# Mutations in an antibody Fv modelled against a cupin type-2 domain

The binder covered a surface of loops and short strand segments, together with stretches near both ends of the target chain. The target was a cupin type-2 domain-containing protein from Alphaproteobacteria. All structures and binding effects below were computed predictions, not measurements.

Target sequence: MKAERKREPVKDASHLYEVERRAYHLERPGFRIAELQLSPTQKVPWHSHSNISDTFYVLQGTMRLFLQEPKQEVILQPGESFVAAIGRPHLVTNGGQTSLTFLIMQGVGEYDYVPLV

Starting Fv: VH: EVQLVESGGGVVQPGRSLRLSCAASGFTFSSYNMHWVRQAPGKGLEWVAVIMYRRNRKYYADSVKGRFTISRDNSKSTLYLQMNNLRAEDTAVYYCARQHPLLSEDVDGFMPAMDYWGQGTLVTVSS VL: QSVLTQPPSVSAAPGQKVTISCSGSSSDFGLLDISWYQQLPGTAPKLLIYDNNKRPSGIPDRFSGSKSGTSATLGITGLQTGDEADYYCGTPSIESISVVFGGGTKLTVL

Backbone model:
């Protein structure tokens, strides 16, 4: 009953999953650079973005990225990057035993977060 | 109050088709991911399929992929499962279930837990 | 990450505590978000625990959940004859968009 207005795609997903640390390096209309730090047991759950792509760039640790449409698994080491295309479902996990720190460059377009799980 | 009521179960011969329905009420149906879960007599729970609230993305268990189609009609607040080429091992009670957590500020998790379930409809595949 | 193992049965007397385990076969078990479901005889499953240790509104605090290492545990204290049921753990898969359930545990209250 009280959940009706919560059924739309989320414009700010910062409260939908836990991270060790989050920082915003740039926020402009249609483009954002965020830095996230995940423990070995934290993740960004399966989701998609309707209008933007995510470019991940690993700063420290190992990223284990899962995608659908098509199914794909990507392992990224520091200095490596990957683009999750507009609309493509993805799950970000920590592939190592220490904290994963990475940049997400998001754009160009109106941000949303479409939970898939 | 949230209610989910399945219907359309029955006895069918192998190779035939059956369509299940799940009527939803007490919540904004179009805003939720919806699941089918089945339970063979005397057995455990087996996840079957999910349909997402946006873009009608659909994912299936390997055991039914290619034979079953999940769908929804948001104007009727109804979830469907089209089951083609039925086999004896498809005999089960079929439940529809709503995915928890909601896309809400009280989501301390973003995990697909199934917070409300219907009472189920029995499908028996026998000759 | 595709198999959750539960003991087939557990039993305890009224008023006692019982635990039900749910183990994974994968080193990624720490990433799983474990839920627990109660299925009373002849009824649909009911959500008891989500996100490893959280209770939905209306679930009494004598039901608890925990997760460590490669195992998750449902704890039930103050056992009542009405707790006699099948209990299932469940989790979203890591590798794909799907859900996996454990095989279930039958709780008998003697």
């Amino acid at each position: 009953m009280k959940a009706e207005r919560k059924r739309e795609p989320v414009k700010d997903a910062s409260h939908l999953y836990e991270v060790e640390r989050r920082a915003y390096h740039l926020e402009r209309p249609g483009f954002r650079i965020a830095e996230l730090q995940l423990s070995p047991t934290q993740k960004v759950p399966w989701h998609s973005h309707s209008n933007i792509s995510d470019t991940f760039y690993v700063l420290q640790g190992t990223m284990r990225l899962f995608l659908q449409e098509p199914k794909q698994e990507v392992i990224l080491q520091p200095g490596e990057s990957f683009v999750a295309a507009i609309g493509r479902p993805h799950l970000v996990t920590n592939g190592g035993q220490t904290s994963l720190t990475f940049l997400i460059m998001q754009g160009v377009g109106e941000y949303d977060y479409v939970p898939l799980v | 109050e949230v209610q989910l009521v399945e219907s359309g179960g029955g006895v069918v011969q192998p190779g035939r088709s059956l369509r299940l329905s799940c009527a939803a009420s007490g919540f904004t149906f179009s805003s939720y991911n919806m699941h089918w879960v089945r339970q063979a007599p005397g057995k455990g729970l087996e996840w079957v399929a999910v349909i997402m609230y946006r873009r009608n993305r659909k994912y299936y268990a390997d055991s039914v992929k290619g034979r079953f189609t999940i769908s929804r009609d948001n104007s009727k607040s109804t979830l469907y499962l089209q089951m083609n080429n039925l086999r004896a091992e498809d005999t089960a009670v079929y439940y529809c279930a709503r995915q928890h957590p909601l896309l809400s500020e009280d989501v301390d998790g973003f995990m697909p837990a199934m917070d409300y379930w219907g009472q189920g409809t029995l499908v028996t595949v026998s000759s | 990450q595709s198999v959750l193992t539960q003991p087939p049965s557990v039993s305890a007397a009224p008023g006692q505590k019982v635990t039900i385990s749910c183990s994974g076969s994968s080193s990624d078990f720490g990433l799983l978000d474990i839920s627990w479901y109660q299925q009373l005889p002849g009824t649909a499953p009911k959500l008891l625990i989500y996100d490893n240790n959280k209770r939905p509104s209306g679930i009494p605090d004598r039901f608890s959940g925990s997760k460590s290492g490669t195992s998750a545990t449902l704890g039930i204290t103050g056992l009542q004859t009405g707790d006699e049921a099948d209990y299932y753990c469940g989790t979203p898969s890591i590798e794909s968009i799907s859900v996996v359930f454990g095989g279930g545990t039958k709780l008998t209250v003697l």

Binder residues are marked VH or VL, and unmarked residues belong to the target. Numbering runs sequentially along each chain rather than following an antibody scheme. Each trial was compared with the baseline, the best design up to that point.

## Trial 1: VH S31R/VL I94L

The predicted verdict on VH S31R/VL I94L was neutral. VH Arg31 traded serine's packing on Arg7 for a salt bridge with Glu8, while VL Leu94 kept isoleucine's Phe66 contact and added Leu91. VH Asp108 approached the like-charged Glu18 and VH Arg54 lost its hydrogen bond to Ser50, possibly offsetting these additions. The starting design remained the baseline.

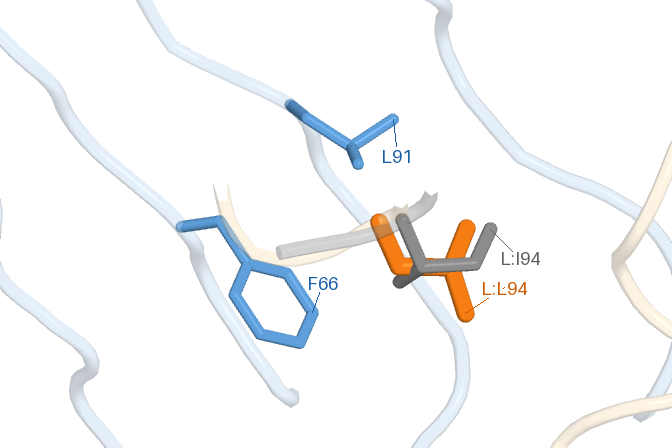
VL I94L beside Phe66 and Leu91, with the old side chain gray, the new one orange and target residues blue. Dashes in these pictures mark polar contacts in a single prediction; the discussion ignores those that don't recur across predictions.

## Trial 2: VL I94L

VL I94L alone improved predicted binding. This CDR-L3 residue moved from Phe66 to Leu91, and its backbone formed a hydrogen bond with Trp46. Leucine branches farther from the main chain than isoleucine, which may have suited this hydrophobic patch. The mutation was retained, and its effect suggested that VH S31R had cancelled the benefit in trial 1.

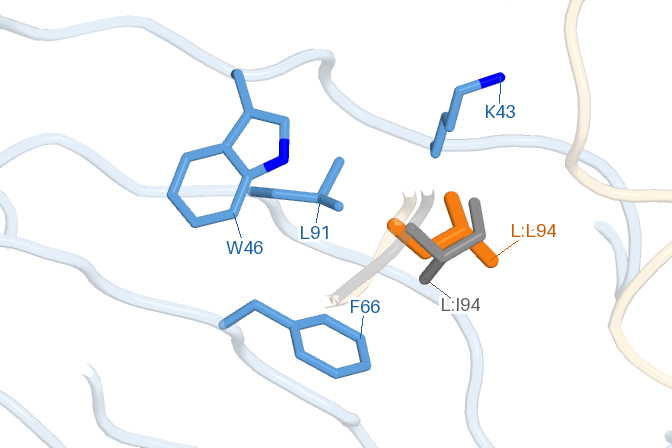
VL I94L with Lys43, Trp46, Phe66 and Leu91.

## Trial 3: VH N33R/L103P

When VH N33R/L103P was introduced, predicted affinity held. VH Asn33 had only grazed Leu116, whereas arginine packed against Leu116 and Val117 and hydrogen-bonded to the backbone of Pro115 and Val117. VH Pro103 preserved leucine's contact with Leu16. However, VH Arg54 lost Asp112 and Val114, so the net effect may have been an exchange of contacts. Neither mutation was kept.

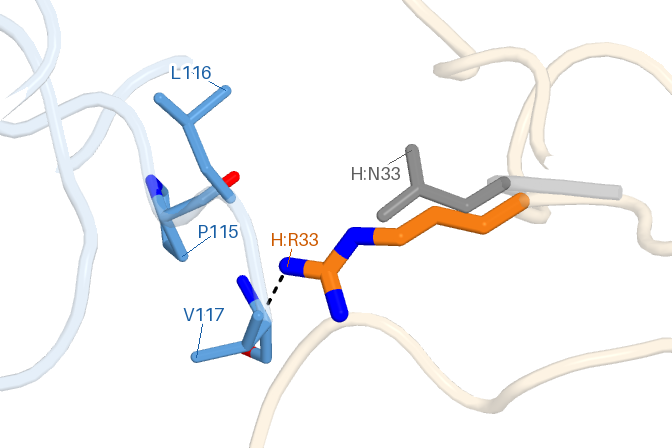
VH N33R with Pro115, Leu116 and Val117.

## Trial 4: VH L103F/VL S93F

For the VH L103F/VL S93F variant, modelled affinity declined. VH Phe103 added Val10 and Pro115 to leucine's Leu16 contact, while VL Phe93, like serine, scarcely reached Trp46. The salt bridge from VH Arg54 to Asp112 disappeared, as did VH Gln99 packing on Val117. The added bulk may have disturbed neighboring loops, and both mutations were discarded.

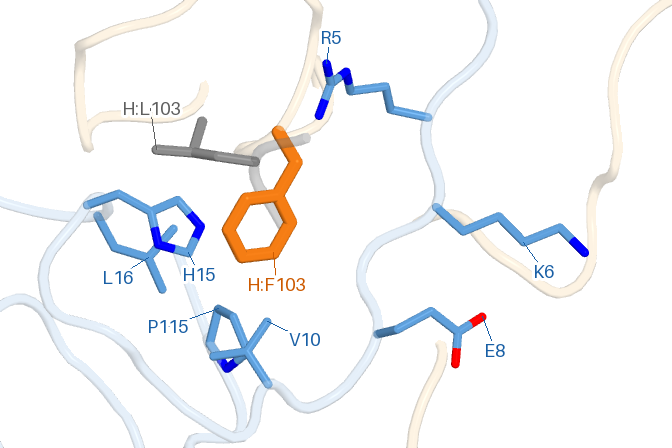
VH L103F with nearby residues including Val10, Leu16 and Pro115.

## Trial 5: VH Q99F/VL G30R

VH Q99F/VL G30R was assessed as a predicted gain. VH Phe99 met Val117 as glutamine had, but with a nonpolar ring. In CDR-L1, VL Gly30 had only brushed Thr41; arginine packed on Pro40 and hydrogen-bonded to the backbone of Pro40, Asn94 and Gly96. A guanidinium group can serve several carbonyls at once, a plausible advantage here. Both mutations entered the baseline, their individual contributions unresolved.

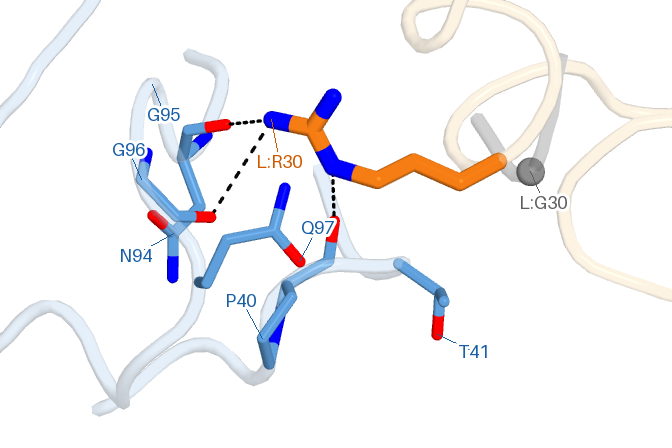
VL G30R with Pro40, Thr41 and Asn94 through Gln97.

## Trial 6: VH L102R/S104M/VL R30H

VH L102R/S104M/VL R30H greatly weakened predicted binding. VL His30 packed on Thr41 and kept the Pro40 hydrogen bond, but lost those to Asn94 and Gly96. VH residue 102 moved from Pro115 to Leu16, and VH residue 104 made no lasting contact in either form. Histidine's shorter reach offered one explanation, although the new charge in CDR-H3 could also have contributed. The baseline stood.

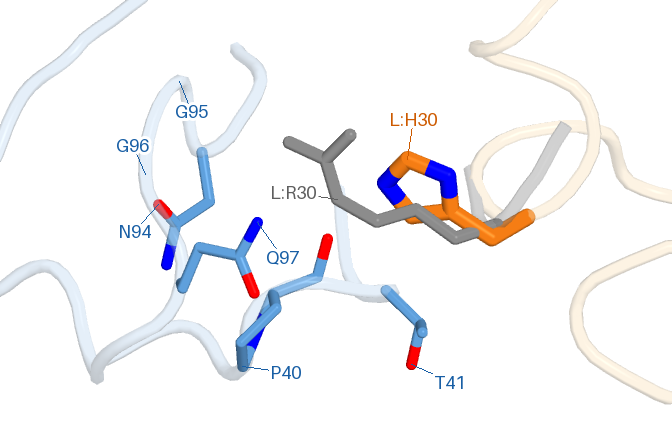
VL R30H with Pro40, Thr41 and Asn94 through Gln97.

## Trial 7: VH R54V/VL S93A

With VH R54V/VL S93A in the binder, predicted affinity rose. In CDR-H2, VH Val54 gave up arginine's salt bridge with Asp112 but still packed on Val114. VL Ala93, like serine, hardly touched Trp46, although the backbone of VL Ser96 gained a hydrogen bond to it. The salt bridge thus appeared dispensable, perhaps because exposed ion pairs often contribute little. Both mutations were carried forward.

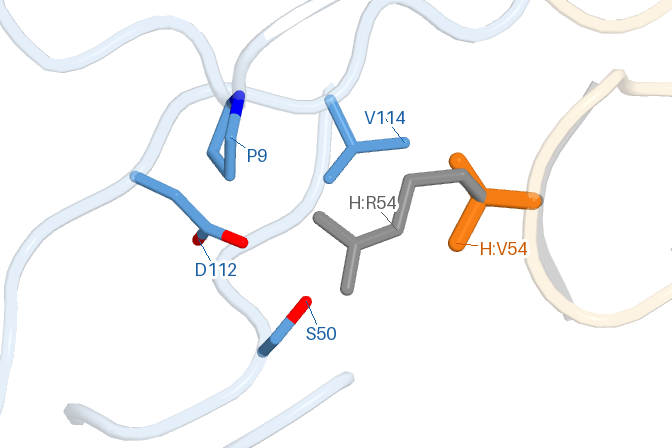
VH R54V with Pro9, Ser50, Asp112 and Val114.

## Trial 8: VH S31T/L102I/D108L

The computed affinity of the VH S31T/L102I/D108L variant held steady. VH Thr31 packed on Arg7 as serine had, and VH residue 108 remained without stable contact. VH Ile102 lost leucine's Leu16 packing and backbone hydrogen bond to Arg7, suggesting that these mattered little or were compensated. None of the mutations was kept.

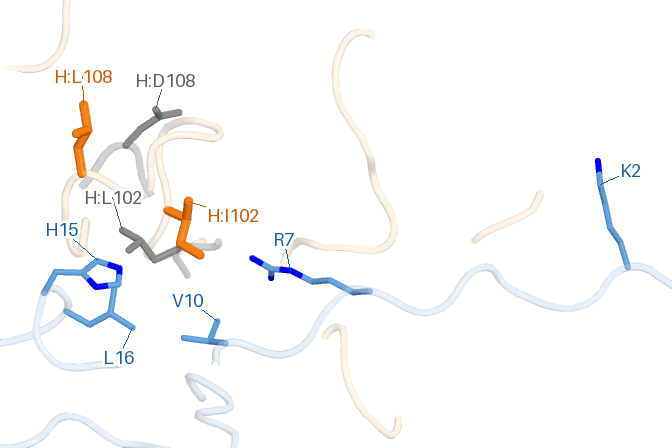
VH L102I/D108L with nearby residues including Arg7, Val10 and Leu16.

## Trial 9: VL L31N

VL L31N came out as a predicted loss. Asparagine kept the main-chain hydrogen bond to Lys43 and added one to the Pro40 backbone, but gave up leucine's packing on Thr41 and Thr93. VL Leu94 also lost its bond to Trp46. This single mutation suggested that nonpolar contact with the threonines was worth more than the new polar bond. Leucine was retained.

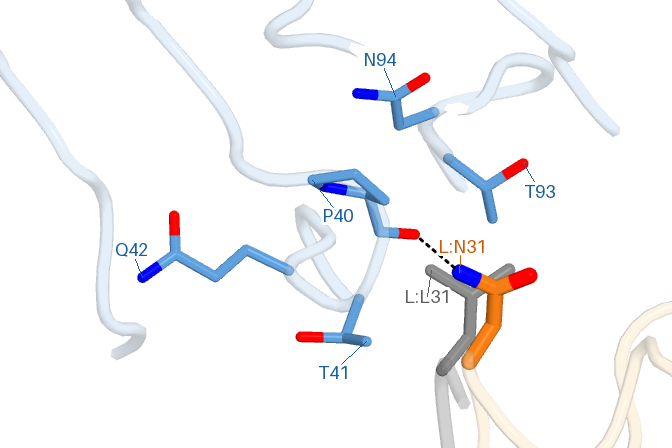
VL L31N with Pro40, Thr41, Gln42, Thr93 and Asn94.

## Trial 10: VH G26P/L102F

VH G26P/L102F had no appreciable effect on predicted binding. VH residue 26 made no persistent contact before or after. VH Phe102 preserved leucine's interactions with Arg7 and Leu16 and added Val10, so extra hydrophobic contact near the target's N-terminus brought no evident benefit. The baseline was unchanged.

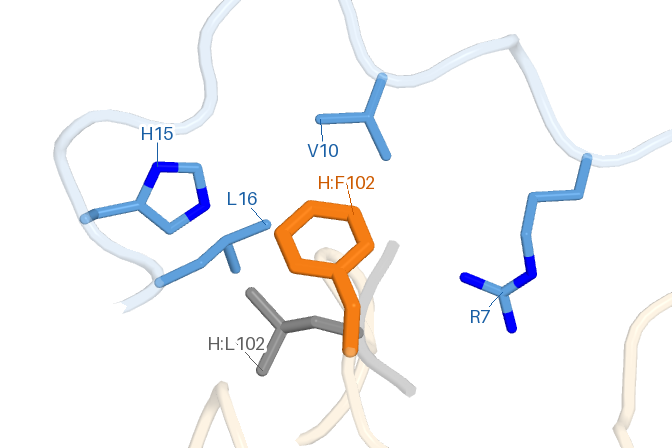
VH L102F with Arg7, Val10, His15 and Leu16.

## Trial 11: VH D106Y/VL R30G

On introduction of VH D106Y/VL R30G, modelled affinity fell. VH Asp106 had formed a salt bridge with Arg5, whereas tyrosine found no stable partner. VL Gly30 forfeited arginine's backbone bonds to Pro40 and Asn94 and only skimmed Thr41. The result fitted a role for VL Arg30, though the lost salt bridge could also have accounted for it. Both mutations were dropped.

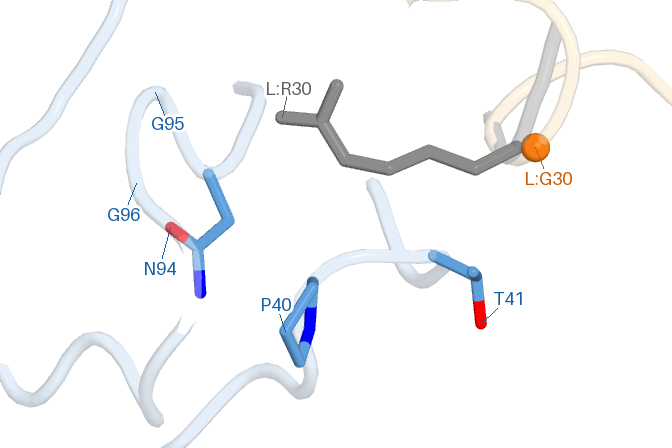
VL R30G with Pro40, Thr41, Asn94, Gly95 and Gly96.

## Trial 12: VH Y59F/VL I97G

For VH Y59F/VL I97G, predicted affinity declined steeply. Removing the VH Tyr59 hydroxyl eliminated its hydrogen bond to Glu69, and removing the VL Ile97 side chain abolished packing on Trp46, Gln68 and Leu116. VH Asn33 also lost its bonds to the Pro115 and Val117 backbone. Either mutation could have dominated, and neither was kept.

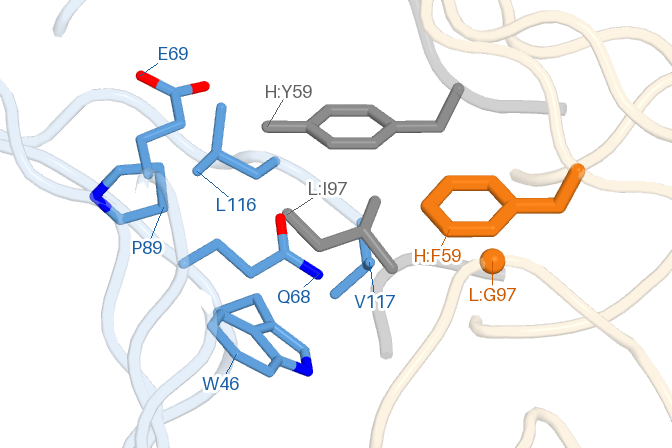
VH Y59F/VL I97G with nearby residues including Trp46, Gln68, Glu69 and Leu116.

## Trial 13: VH F99L/L103A/VL L31I

The predicted verdict on VH F99L/L103A/VL L31I was a loss. VL Ile31 reproduced leucine's contacts with Thr41, Thr93 and Lys43, and VH residue 103 was marginal in both forms. VH Leu99 no longer held Val117, and VH Asn33 again lost its bonds to the target backbone. A loosened grip on the C-terminus was therefore a plausible cause. The baseline was retained.

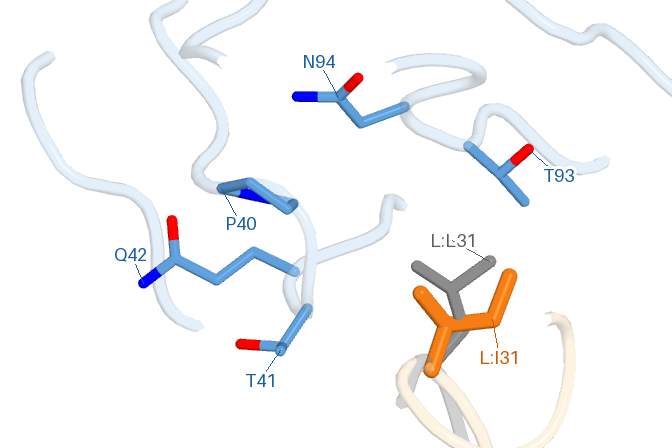
VL L31I with Pro40, Thr41, Gln42, Thr93 and Asn94.

## Trial 14: VH M52F/R55S/VL P92Q

VH M52F/R55S/VL P92Q strengthened predicted binding, and the pose shifted. VH Phe52 extended methionine's Leu116 packing to Val117. VL Gln92 kept proline's Val117 contact, added Trp46 and hydrogen-bonded to the Leu116 backbone, which proline cannot do. VH residue 55 remained peripheral. Closer enclosure of the C-terminus may have explained the gain, though no mutation was isolated. All were adopted.

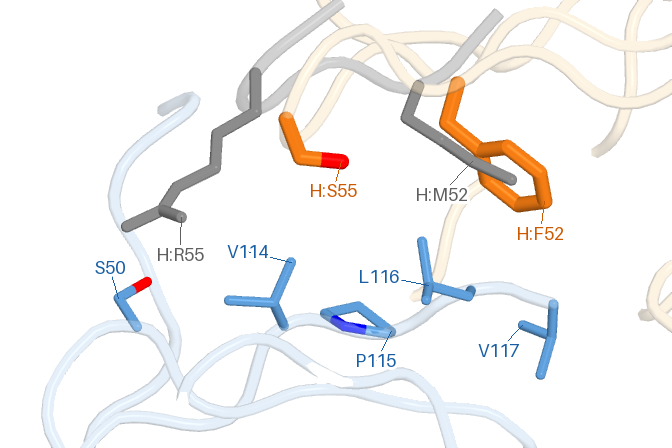
VH M52F/R55S with Ser50 and Val114 through Val117.

## Final design

The trial 14 variant was the best overall, with a confidently modelled interface and far better predicted binding than the start. It carried VH M52F/R54V/R55S/Q99F and VL G30R/P92Q/S93A/I94L.

Final Fv: VH: EVQLVESGGGVVQPGRSLRLSCAASGFTFSSYNMHWVRQAPGKGLEWVAVIFYVSNRKYYADSVKGRFTISRDNSKSTLYLQMNNLRAEDTAVYYCARFHPLLSEDVDGFMPAMDYWGQGTLVTVSS VL: QSVLTQPPSVSAAPGQKVTISCSGSSSDFRLLDISWYQQLPGTAPKLLIYDNNKRPSGIPDRFSGSKSGTSATLGITGLQTGDEADYYCGTQALESISVVFGGGTKLTVL

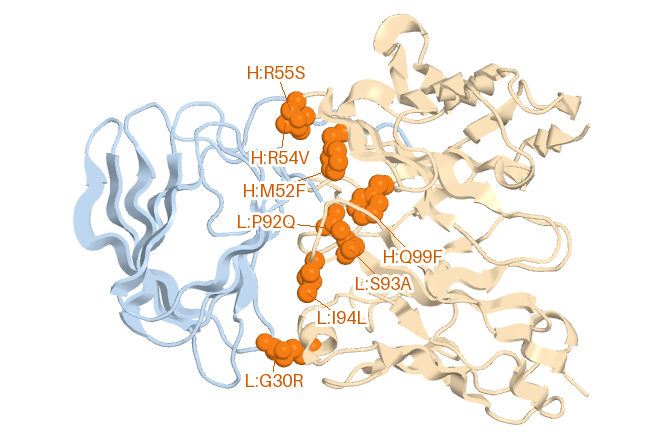
The final complex, with the target pale blue, the binder pale orange and side chains differing from the start as orange spheres.

## What the predictions favored

The predictions favored nonpolar side chains around the target's Val114 to Val117 tail: VH Phe52, VH Val54, VH Phe99 and VL Ile97, with VH Asn33 and VL Gln92 bonding to its backbone. They also favored a long hydrogen-bond donor, VL Arg30, at the Pro40 and Asn94 loops, leucine at VL 31 against Thr41 and Thr93, and leucine at VL 94 near Phe66 and Leu91. Only the last two preferences were tested singly.

VH Arg57 and VH Tyr59 engaged Glu69, while VL Asp28 and VL Asp33 paired with Arg64 and Lys43; of these, only VH Tyr59 was varied. Added bulk toward the target's N-terminus showed no benefit. The predictions argued against asparagine at VL 31 and against variants that shortened VL Arg30, shrank VH Phe99, or removed the VH Tyr59 hydroxyl together with the VL Ile97 side chain.